Reading an antibody interface with an aminoglycoside phosphotransferase family protein

The target, an aminoglycoside phosphotransferase family protein from Actinomycetes, or possibly one domain of it: FRPLHEMCDLWAAEFEEKYAAAPEVLDPGVARAGIALFRSLPRTADSTVLLGTDVHGANILAAEREPWLVIDPKPYLGDPAYDVLQHMLNCEDRLYADPAGLADRMAGLTGLDPERVRLWLFARCVQEAPEWPVTRAVARRLAP

The starting antibody Fv: VH: EVQLVESGGGLVQPGGSLRLSCAASGLTVSNNSMRWVRQAPGKGLEWVSLIKTDGTTLYADSVKGRFIISRHNSKNILYLQMNSLRAEDTAVYFCARRNSTGSLDVWGQGTAVTVSA VL: DIQLTQSPSFLSASVGDRVTITCRASQGVYAALAWYQQKPGRAPKLLIYAAVILKSGVPSRFSGSGSGTVFTLTISSLQPEDFATYYCQQYDTNRVTFGQGTKLEIK

Modelled complex:
Amino acid sequence: FRPLHEMCDLWAAEFEEKYAAAPEVLDPGVARAGIALFRSLPRTADSTVLLGTDVHGANILAAEREPWLVIDPKPYLGDPAYDVLQHMLNCEDRLYADPAGLADRMAGLTGLDPERVRLWLFARCVQEAPEWPVTRAVARRLAP
Amino acid sequence: EVQLVESGGGLVQPGGSLRLSCAASGLTVSNNSMRWVRQAPGKGLEWVSLIKTDGTTLYADSVKGRFIISRHNSKNILYLQMNSLRAEDTAVYFCARRNSTGSLDVWGQGTAVTVSA
Amino acid sequence: DIQLTQSPSFLSASVGDRVTITCRASQGVYAALAWYQQKPGRAPKLLIYAAVILKSGVPSRFSGSGSGTVFTLTISSLQPEDFATYYCQQYDTNRVTFGQGTKLEIK
């Protein structure tokens, strides 16, 4: 299995190309902070687990209709705090309304460090911001 | 308030042993990744050892085989057992907590160790 | 181990000056770099993590920049309380290392 930090390094480089082409999507300070975290957080995890990375409610509903249709996760080895991100991103209304509260609730439910979950959410939203307008607003509100 | 307080330093002869203690309050030692960092007189900071939340330990090459990091969960104390001490181990020893980003955000005030004949 | 070299090792400056301290790593550490301030007889204090992010409560006159192998700490207008020794530290690997330090004194 590939380390999470390898995926994050690739996606950070892609962000930098997209951001250079559209620098108005985020303040440069927010962009720098988010990408610095996106590169550094996977290297600083206390534990490493097999990650499910892309499992969400739509895939589960498709599998219930077609039991043989299972969308397997893209497995990486890395920080368990990363896995909760997709659940939060799938909740756009709550994410937009109260991103810090959503992160704190998710950390409480999963037993993860709330500060680390919040930092990952911020970094992930920065990485998505060139192509996902909701994440721009969330990133501005969560910026450290 | 989070606090780390080191103790157990002193004067010791080469080849001797000391055990340093780091008493924690406001954090649980077993739930945090903890470090020992030392500073020789007039010199810079040098990482000595770590213990992760899962109990994994690691040591600087200069102390490996001589120093042992451990913890006592119910007393909430981090330890550093230092054996076969050498003059170059003379330093102030700090304990520190690694925060959620990977950096050291809580430090004790240090305890001084002098290794001299 | 990853070696960090700070420059200058010693810097004399006046209150109000802008100063820059450089940290150079022997290999890439991406953004896994922190800066610490230490006053004599005291423990180090974290200023900056992830190369560029100020720790909560650190004055905005401090800033960090860089990635990969070259990093800078900048103090935009020195205050009397800023005269101290500054250390960079990489945490890209479990075997963390510190720079040798930069002592900042009153001119």

The site spans two helical stretches of the target, around Ala33 to Arg43 and Glu115 to Leu119, plus nearby loops. Initially, VL residues rest against the first helix, while VH CDR-H3 reaches target Thr44, Asp46, Glu115 and Arg116. Numbering is sequential along each chain, and antibody residues are marked VH or VL. All structures and binding outcomes here are computed, not measured.

Would changing VH serine 100 to asparagine leave predicted binding unaffected? The serine hydrogen-bonds to target Glu115 and meets Arg116 through packing and a backbone hydrogen bond. No, predicted binding drops sharply. No reliable pose emerges, so the cause is uncertain; asparagine's short amide may be poorly placed to replace the hydroxyl.

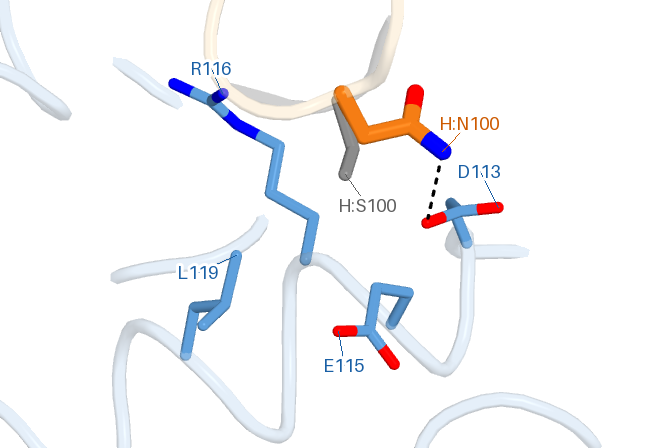
VH serine 100 to asparagine near target Glu115 and Arg116, with the old side chain gray, the new one orange and target residues blue. The close-ups each come from a single predicted structure, whose polar contacts are dashed; only those that persist from model to model count as bonds in the text.

Is predicted binding preserved in the VL tyrosine 30 to histidine variant? The tyrosine lies against target Arg43. It is preserved and improved, making this the best design so far. Histidine keeps the packing and adds a hydrogen bond to Arg43, probably because its compact ring presents a nitrogen at a suitable distance.

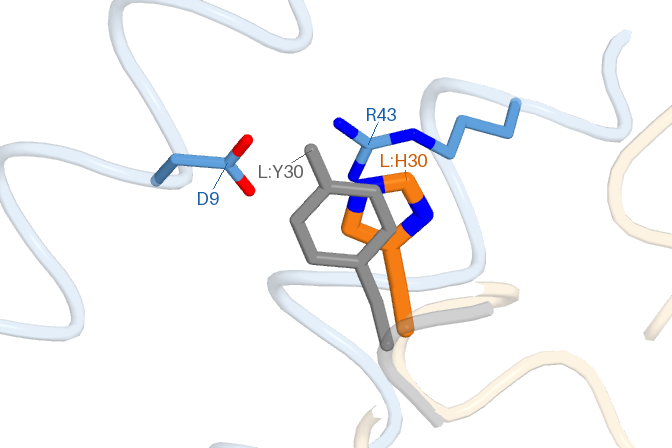
VL tyrosine 30 to histidine, with target Asp9 and Arg43.

Up, down or flat: what do VL alanine 31 to asparagine and VL isoleucine 53 to tyrosine together do to predicted binding? The alanine touches target Ala36, and the isoleucine covers Ala33, Leu37 and Pro144. Far down. The complex cannot be modelled with confidence. Larger, more polar side chains may fit this nonpolar surface badly, but neither substitution can be blamed alone.

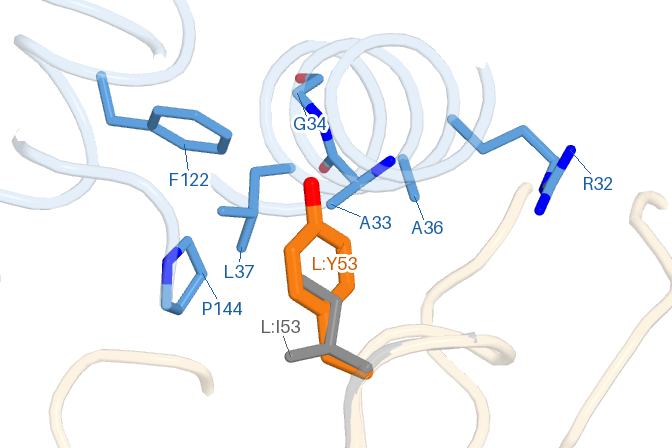
VL isoleucine 53 to tyrosine, laid onto the earlier design's pose, near target Ala33, Leu37 and Pro144.

Is it true that VL isoleucine 53 to serine would leave modelled binding unaffected? The isoleucine sits on target Ala33, Leu37 and Pro144. No, modelled binding falls steeply, and the pose is uncertain. A small hydroxyl side chain probably cannot fill the space that the branched hydrocarbon occupies.

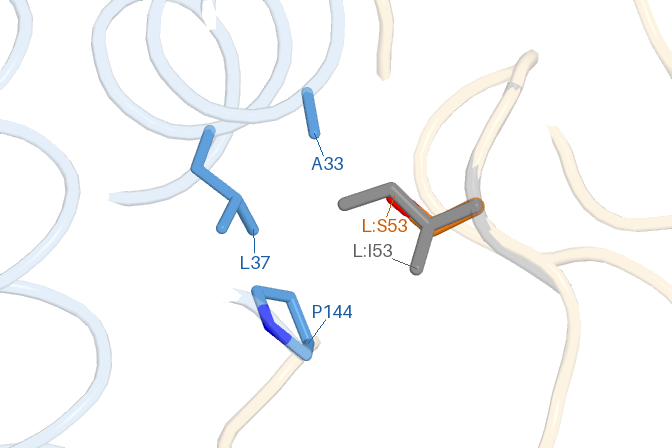
VL isoleucine 53 to serine, laid onto the earlier design's pose, with target Ala33, Leu37 and Pro144.

Does predicted binding survive changing VL histidine 30 to tryptophan? The histidine packs against target Arg43 and hydrogen-bonds to it. No, it is greatly reduced, with no dependable pose. Tryptophan's ring nitrogen cannot accept a hydrogen bond from arginine, and its double ring may be too broad for a place that accommodates histidine or tyrosine.

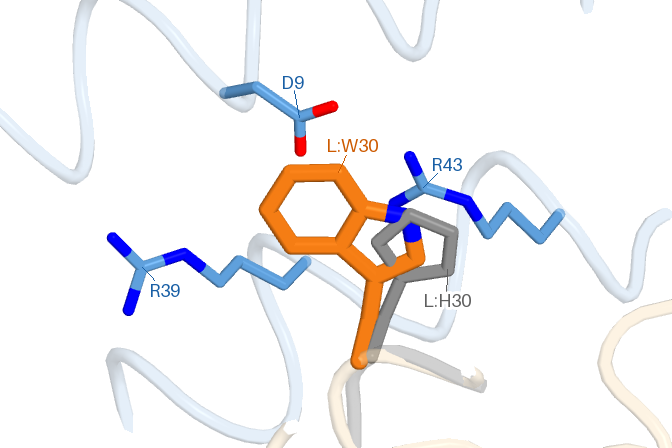
VL histidine 30 to tryptophan, with target Asp9, Arg39 and Arg43.

Does VL isoleucine 53 to methionine send predicted binding up, down or nowhere? Again the starting point is isoleucine's contact with target Ala33, Leu37 and Pro144. Down, by a wide margin. Methionine touches the same residues, so the contacts do not explain the loss. Perhaps isoleucine's stiffer, branched shape matters as much as its hydrophobicity.

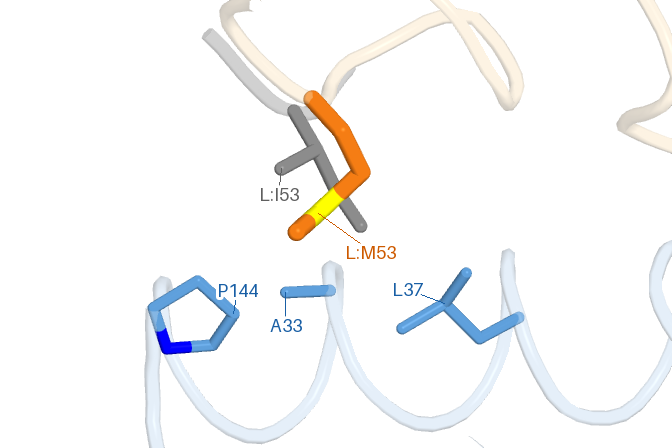
VL isoleucine 53 to methionine, with target Ala33, Leu37 and Pro144.

Would VH threonine 53 to serine leave predicted binding unaffected? This CDR-H2 threonine only grazes target Asp46. Yes, it is essentially unaffected, and the substitution is not kept. Serine grazes Asp46 too, suggesting that the missing methyl group contributes little.

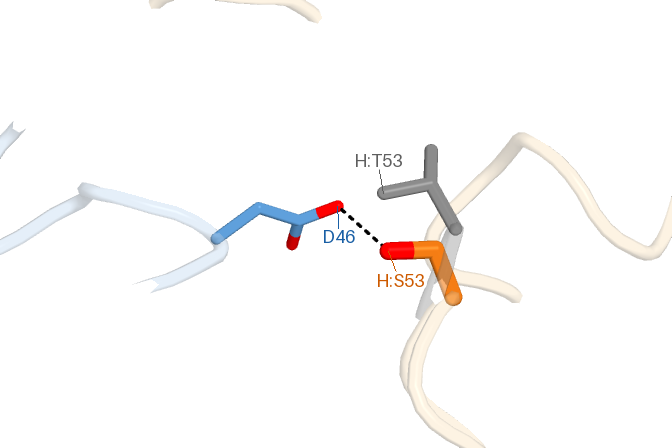
VH threonine 53 to serine, with target Asp46.

Is computed binding preserved in the variant combining VL alanine 50 to valine and VL tyrosine 91 to histidine? In the best design so far, the alanine contacts target Leu37 and the tyrosine rests on Thr44. No, it is reduced. Valine reaches both Ala36 and Leu37, but histidine hardly meets Thr44, and the salt bridge between VL Asp92 and target Arg43 disappears. Those losses plausibly outweigh the added packing, though the substitutions are not tested separately.

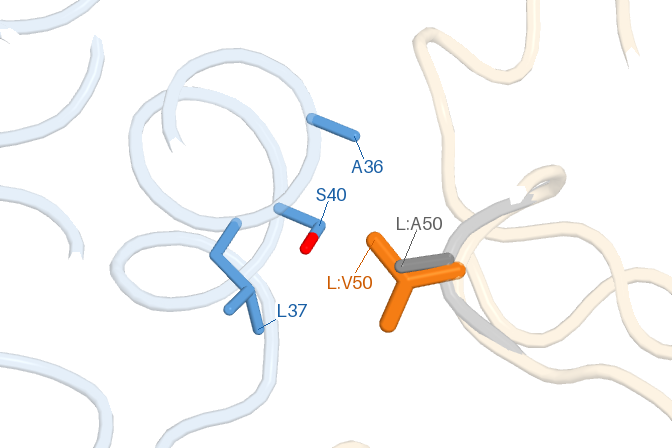
VL alanine 50 to valine, with target Ala36, Leu37 and Ser40.

Up, down or flat: how does predicted binding respond to VL histidine 30 to tyrosine with VL isoleucine 53 to leucine? The histidine hydrogen-bonds to target Arg43, and the isoleucine covers Ala33, Leu37 and Pro144. Sharply down, with no trustworthy pose. Restoring tyrosine presumably forfeits the hydrogen bond. Yet only leucine distinguishes this variant from the starting design, which does form an interface, hinting that even the position of the branch matters.

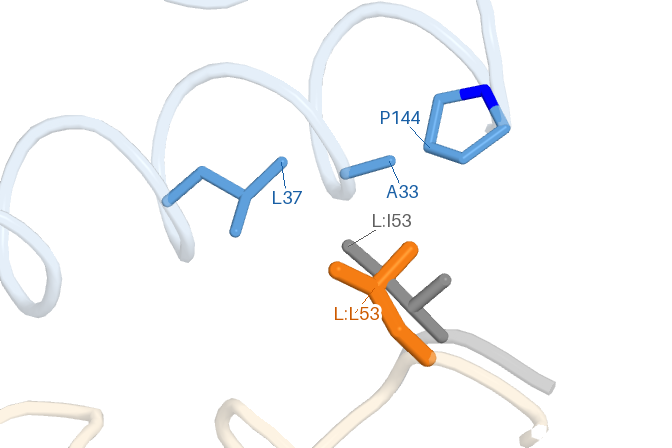
VL isoleucine 53 to leucine, with target Ala33, Leu37 and Pro144.

Is it true that VH serine 100 to tryptophan would leave expected binding unaffected? The serine hydrogen-bonds to target Glu115 and Arg116. No, expected binding drops heavily. The model finds no convincing placement; a rigid, largely nonpolar double ring may be a poor match for these charged neighbors.

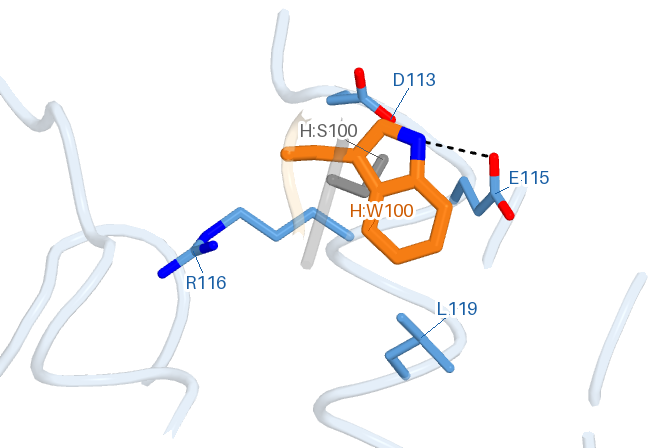
VH serine 100 to tryptophan, with target Asp113, Glu115, Arg116 and Leu119.

Is predicted binding preserved in the VL aspartate 92 to tyrosine variant? The aspartate forms a salt bridge with target Arg43. No, it is reduced. Tyrosine packs against Arg43 instead, while VH Thr101 gains a backbone hydrogen bond with target Thr44 and VH Arg98 stops packing there. The new contacts apparently cannot replace the charge pairing.

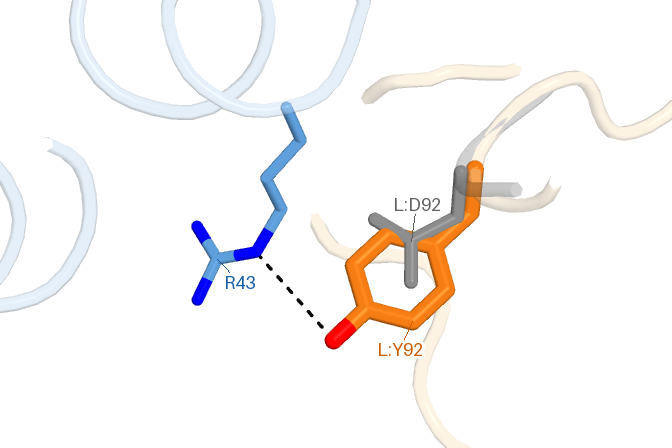
VL aspartate 92 to tyrosine, with target Arg43.

Is predicted binding up, down or flat after VH serine 100 to tyrosine and VH glycine 102 to serine? The original serine engages target Glu115 and Arg116, while the glycine brushes Thr44. Down. Tyrosine lies along target Thr44, Ala45 and Asp46, hydrogen-bonding to Asp46 and, through backbone, with Thr44 and Arg116. VH Ser102 makes no lasting contact. VH Thr53 and VH Thr101 gain hydrogen bonds to Asp46 and Arg116 respectively, but VH Arg98 loses its hold on Thr44 and its salt bridge with Asp46. Displacing that anchor probably costs more than the pair gains.

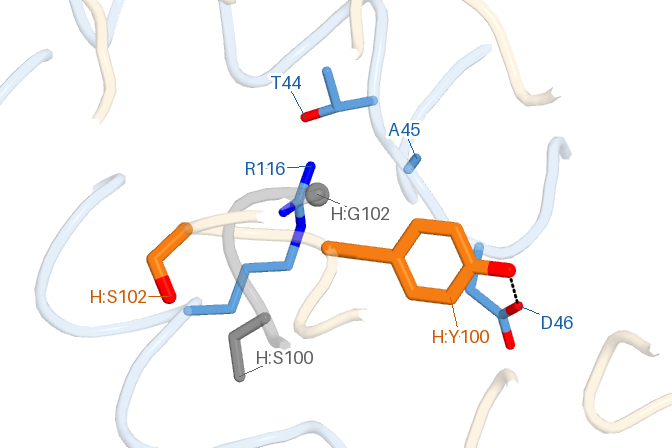
VH serine 100 to tyrosine and glycine 102 to serine, with the old binder laid onto the new pose, near target Thr44, Ala45, Asp46 and Arg116.

Would VH threonine 101 to asparagine leave modelled binding unaffected? The threonine packs against target Leu119. No, modelled binding rises, and this becomes the best design so far. Asparagine only skims Thr44 and Leu119; elsewhere, VL Val52 gains contact with target Arg32 and VH Ser100 loses its hydrogen bond to Glu115. These contacts offer no clear explanation, although the antibody may settle slightly differently.

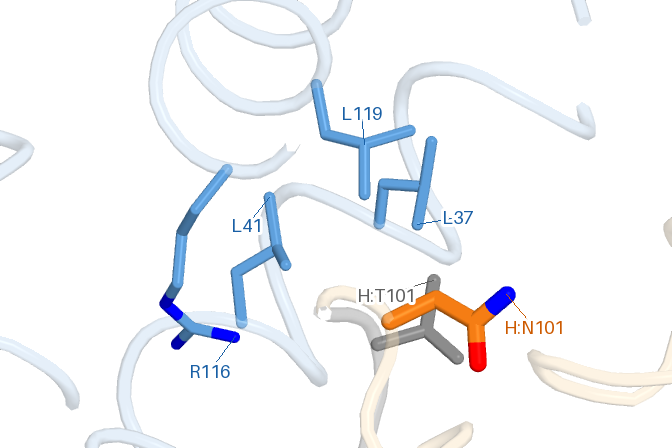
VH threonine 101 to asparagine, with target Leu37, Leu41, Arg116 and Leu119.

Is predicted binding preserved with VH arginine 98 to lysine and VH serine 100 to glutamine? The arginine packs on target Thr44, hydrogen-bonds to its backbone and pairs with Asp46. The serine now hydrogen-bonds to Asp113, rests against Glu115 and Arg116, and keeps its backbone bond with Arg116. It is preserved and improved, so both substitutions join the best design so far. Lysine retains the hydrogen bond and salt bridge, though not the packing. Glutamine keeps the serine's contacts and also packs against Asp113. Its flexible reach may suit this patch better than asparagine's shorter amide, but the gain belongs to the pair.

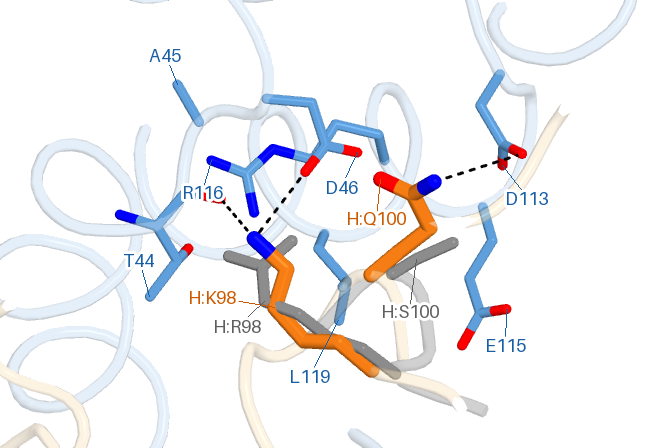
VH arginine 98 to lysine and serine 100 to glutamine, with target Thr44, Asp46, Asp113, Glu115 and Arg116.

Up, down or flat: where do VH threonine 53 to histidine and VL tyrosine 49 to histidine take predicted binding? The threonine grazes target Asp46, and the framework tyrosine lightly touches Leu37 and Pro144. Far down. VH His53 packs against Asp46, while VL His49 keeps only a faint contact with Leu37. Such modest changes do not account for so large a loss, and either substitution could be responsible.

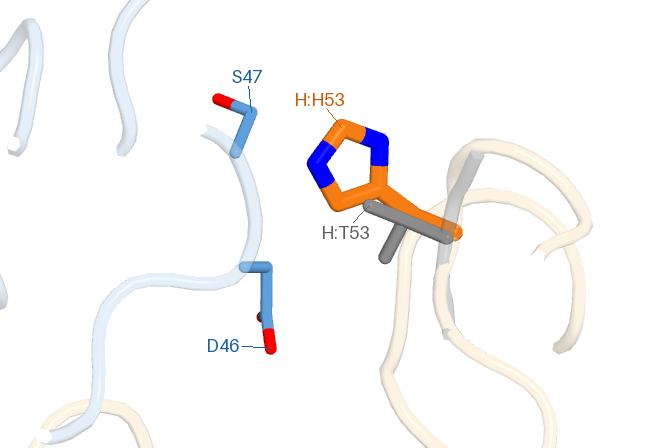
VH threonine 53 to histidine, with target Asp46 and Ser47.

Is it true that VH serine 33 to leucine with VH lysine 98 to arginine would leave predicted binding unaffected? The serine is at the fringe of target Asp46, while the lysine pairs with Asp46 and hydrogen-bonds to the Thr44 backbone. Yes, it is essentially unaffected, and neither substitution is kept. Leucine stays peripheral and arginine makes the same bonds as lysine, suggesting that either positive side chain can serve.

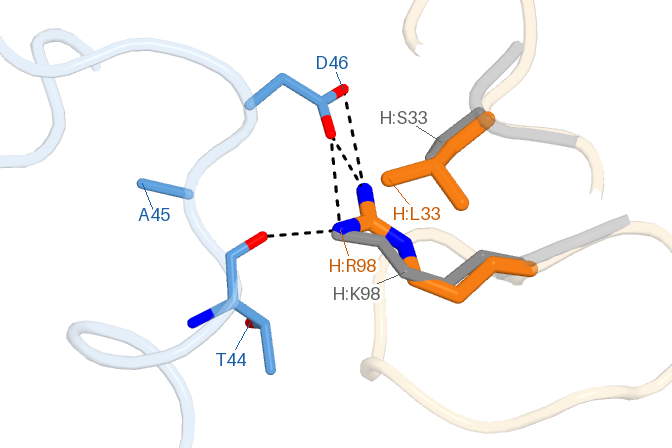
VH lysine 98 to arginine and serine 33 to leucine, with target Thr44, Ala45 and Asp46.

Is computed binding preserved in the VH asparagine 101 to alanine variant? The asparagine makes only glancing contact with target Leu119. Yes, it is essentially preserved, and asparagine stays. Alanine brushes target Leu41, Thr44 and Leu119, and VL Ala50 gains packing on Leu37. The amide therefore seems dispensable; the earlier gain may have come from removing threonine's branched side chain.

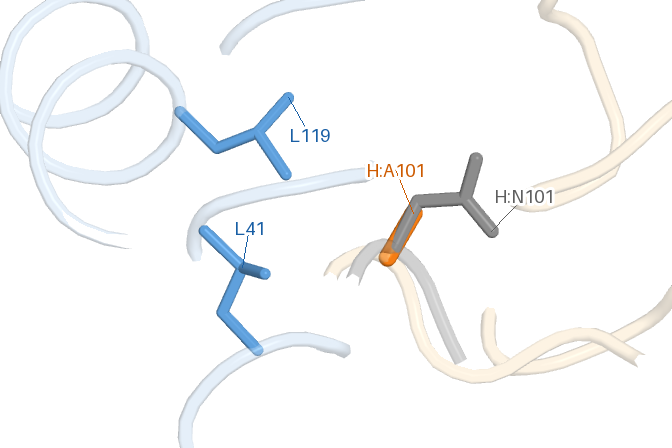
VH asparagine 101 to alanine, with target Leu41 and Leu119.

The best design overall carries VL tyrosine 30 to histidine, VH arginine 98 to lysine, VH serine 100 to glutamine and VH threonine 101 to asparagine. It is predicted to bind far better than the starting design, through a confidently modelled interface.

Its sequence: VH: EVQLVESGGGLVQPGGSLRLSCAASGLTVSNNSMRWVRQAPGKGLEWVSLIKTDGTTLYADSVKGRFIISRHNSKNILYLQMNSLRAEDTAVYFCARKNQNGSLDVWGQGTAVTVSA VL: DIQLTQSPSFLSASVGDRVTITCRASQGVHAALAWYQQKPGRAPKLLIYAAVILKSGVPSRFSGSGSGTVFTLTISSLQPEDFATYYCQQYDTNRVTFGQGTKLEIK

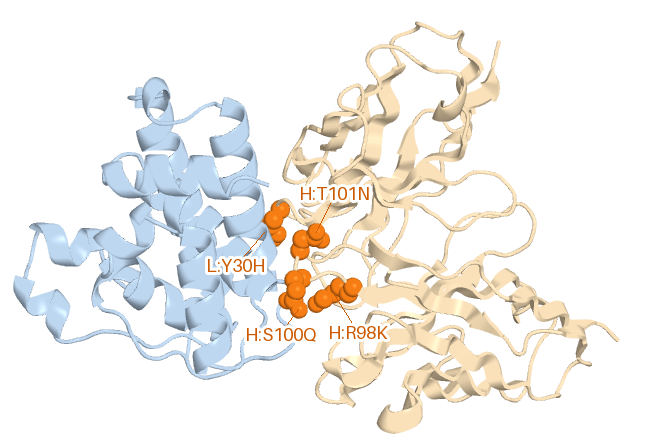
The whole final complex, with the target pale blue, the antibody pale orange and side chains that differ from the start as orange spheres.

The predictions favor a closely fitted nonpolar surface flanked by polar anchors. Target Ala33, Leu37 and Pro144 are best served by VL Ile53, with VL Ala31 and Ala50 against Ala36 and VL Val52 against Arg32. Target Arg43 favors a compact hydrogen-bonding ring at VL 30 and a negative charge at VL 92. Target Thr44 and Asp46 favor lysine or arginine at VH 98, with VL Tyr91 also resting on Thr44. The charged patch of target Asp113, Glu115 and Arg116 accommodates serine at VH 100, or glutamine as in the best design, while VH 101 does better with asparagine or alanine than with threonine.

The same predictions argue against replacing VL Ile53, even with another hydrophobic residue, against tryptophan at VL 30, and against asparagine or large aromatics at VH 100. They also discourage trading either salt bridge for additional packing.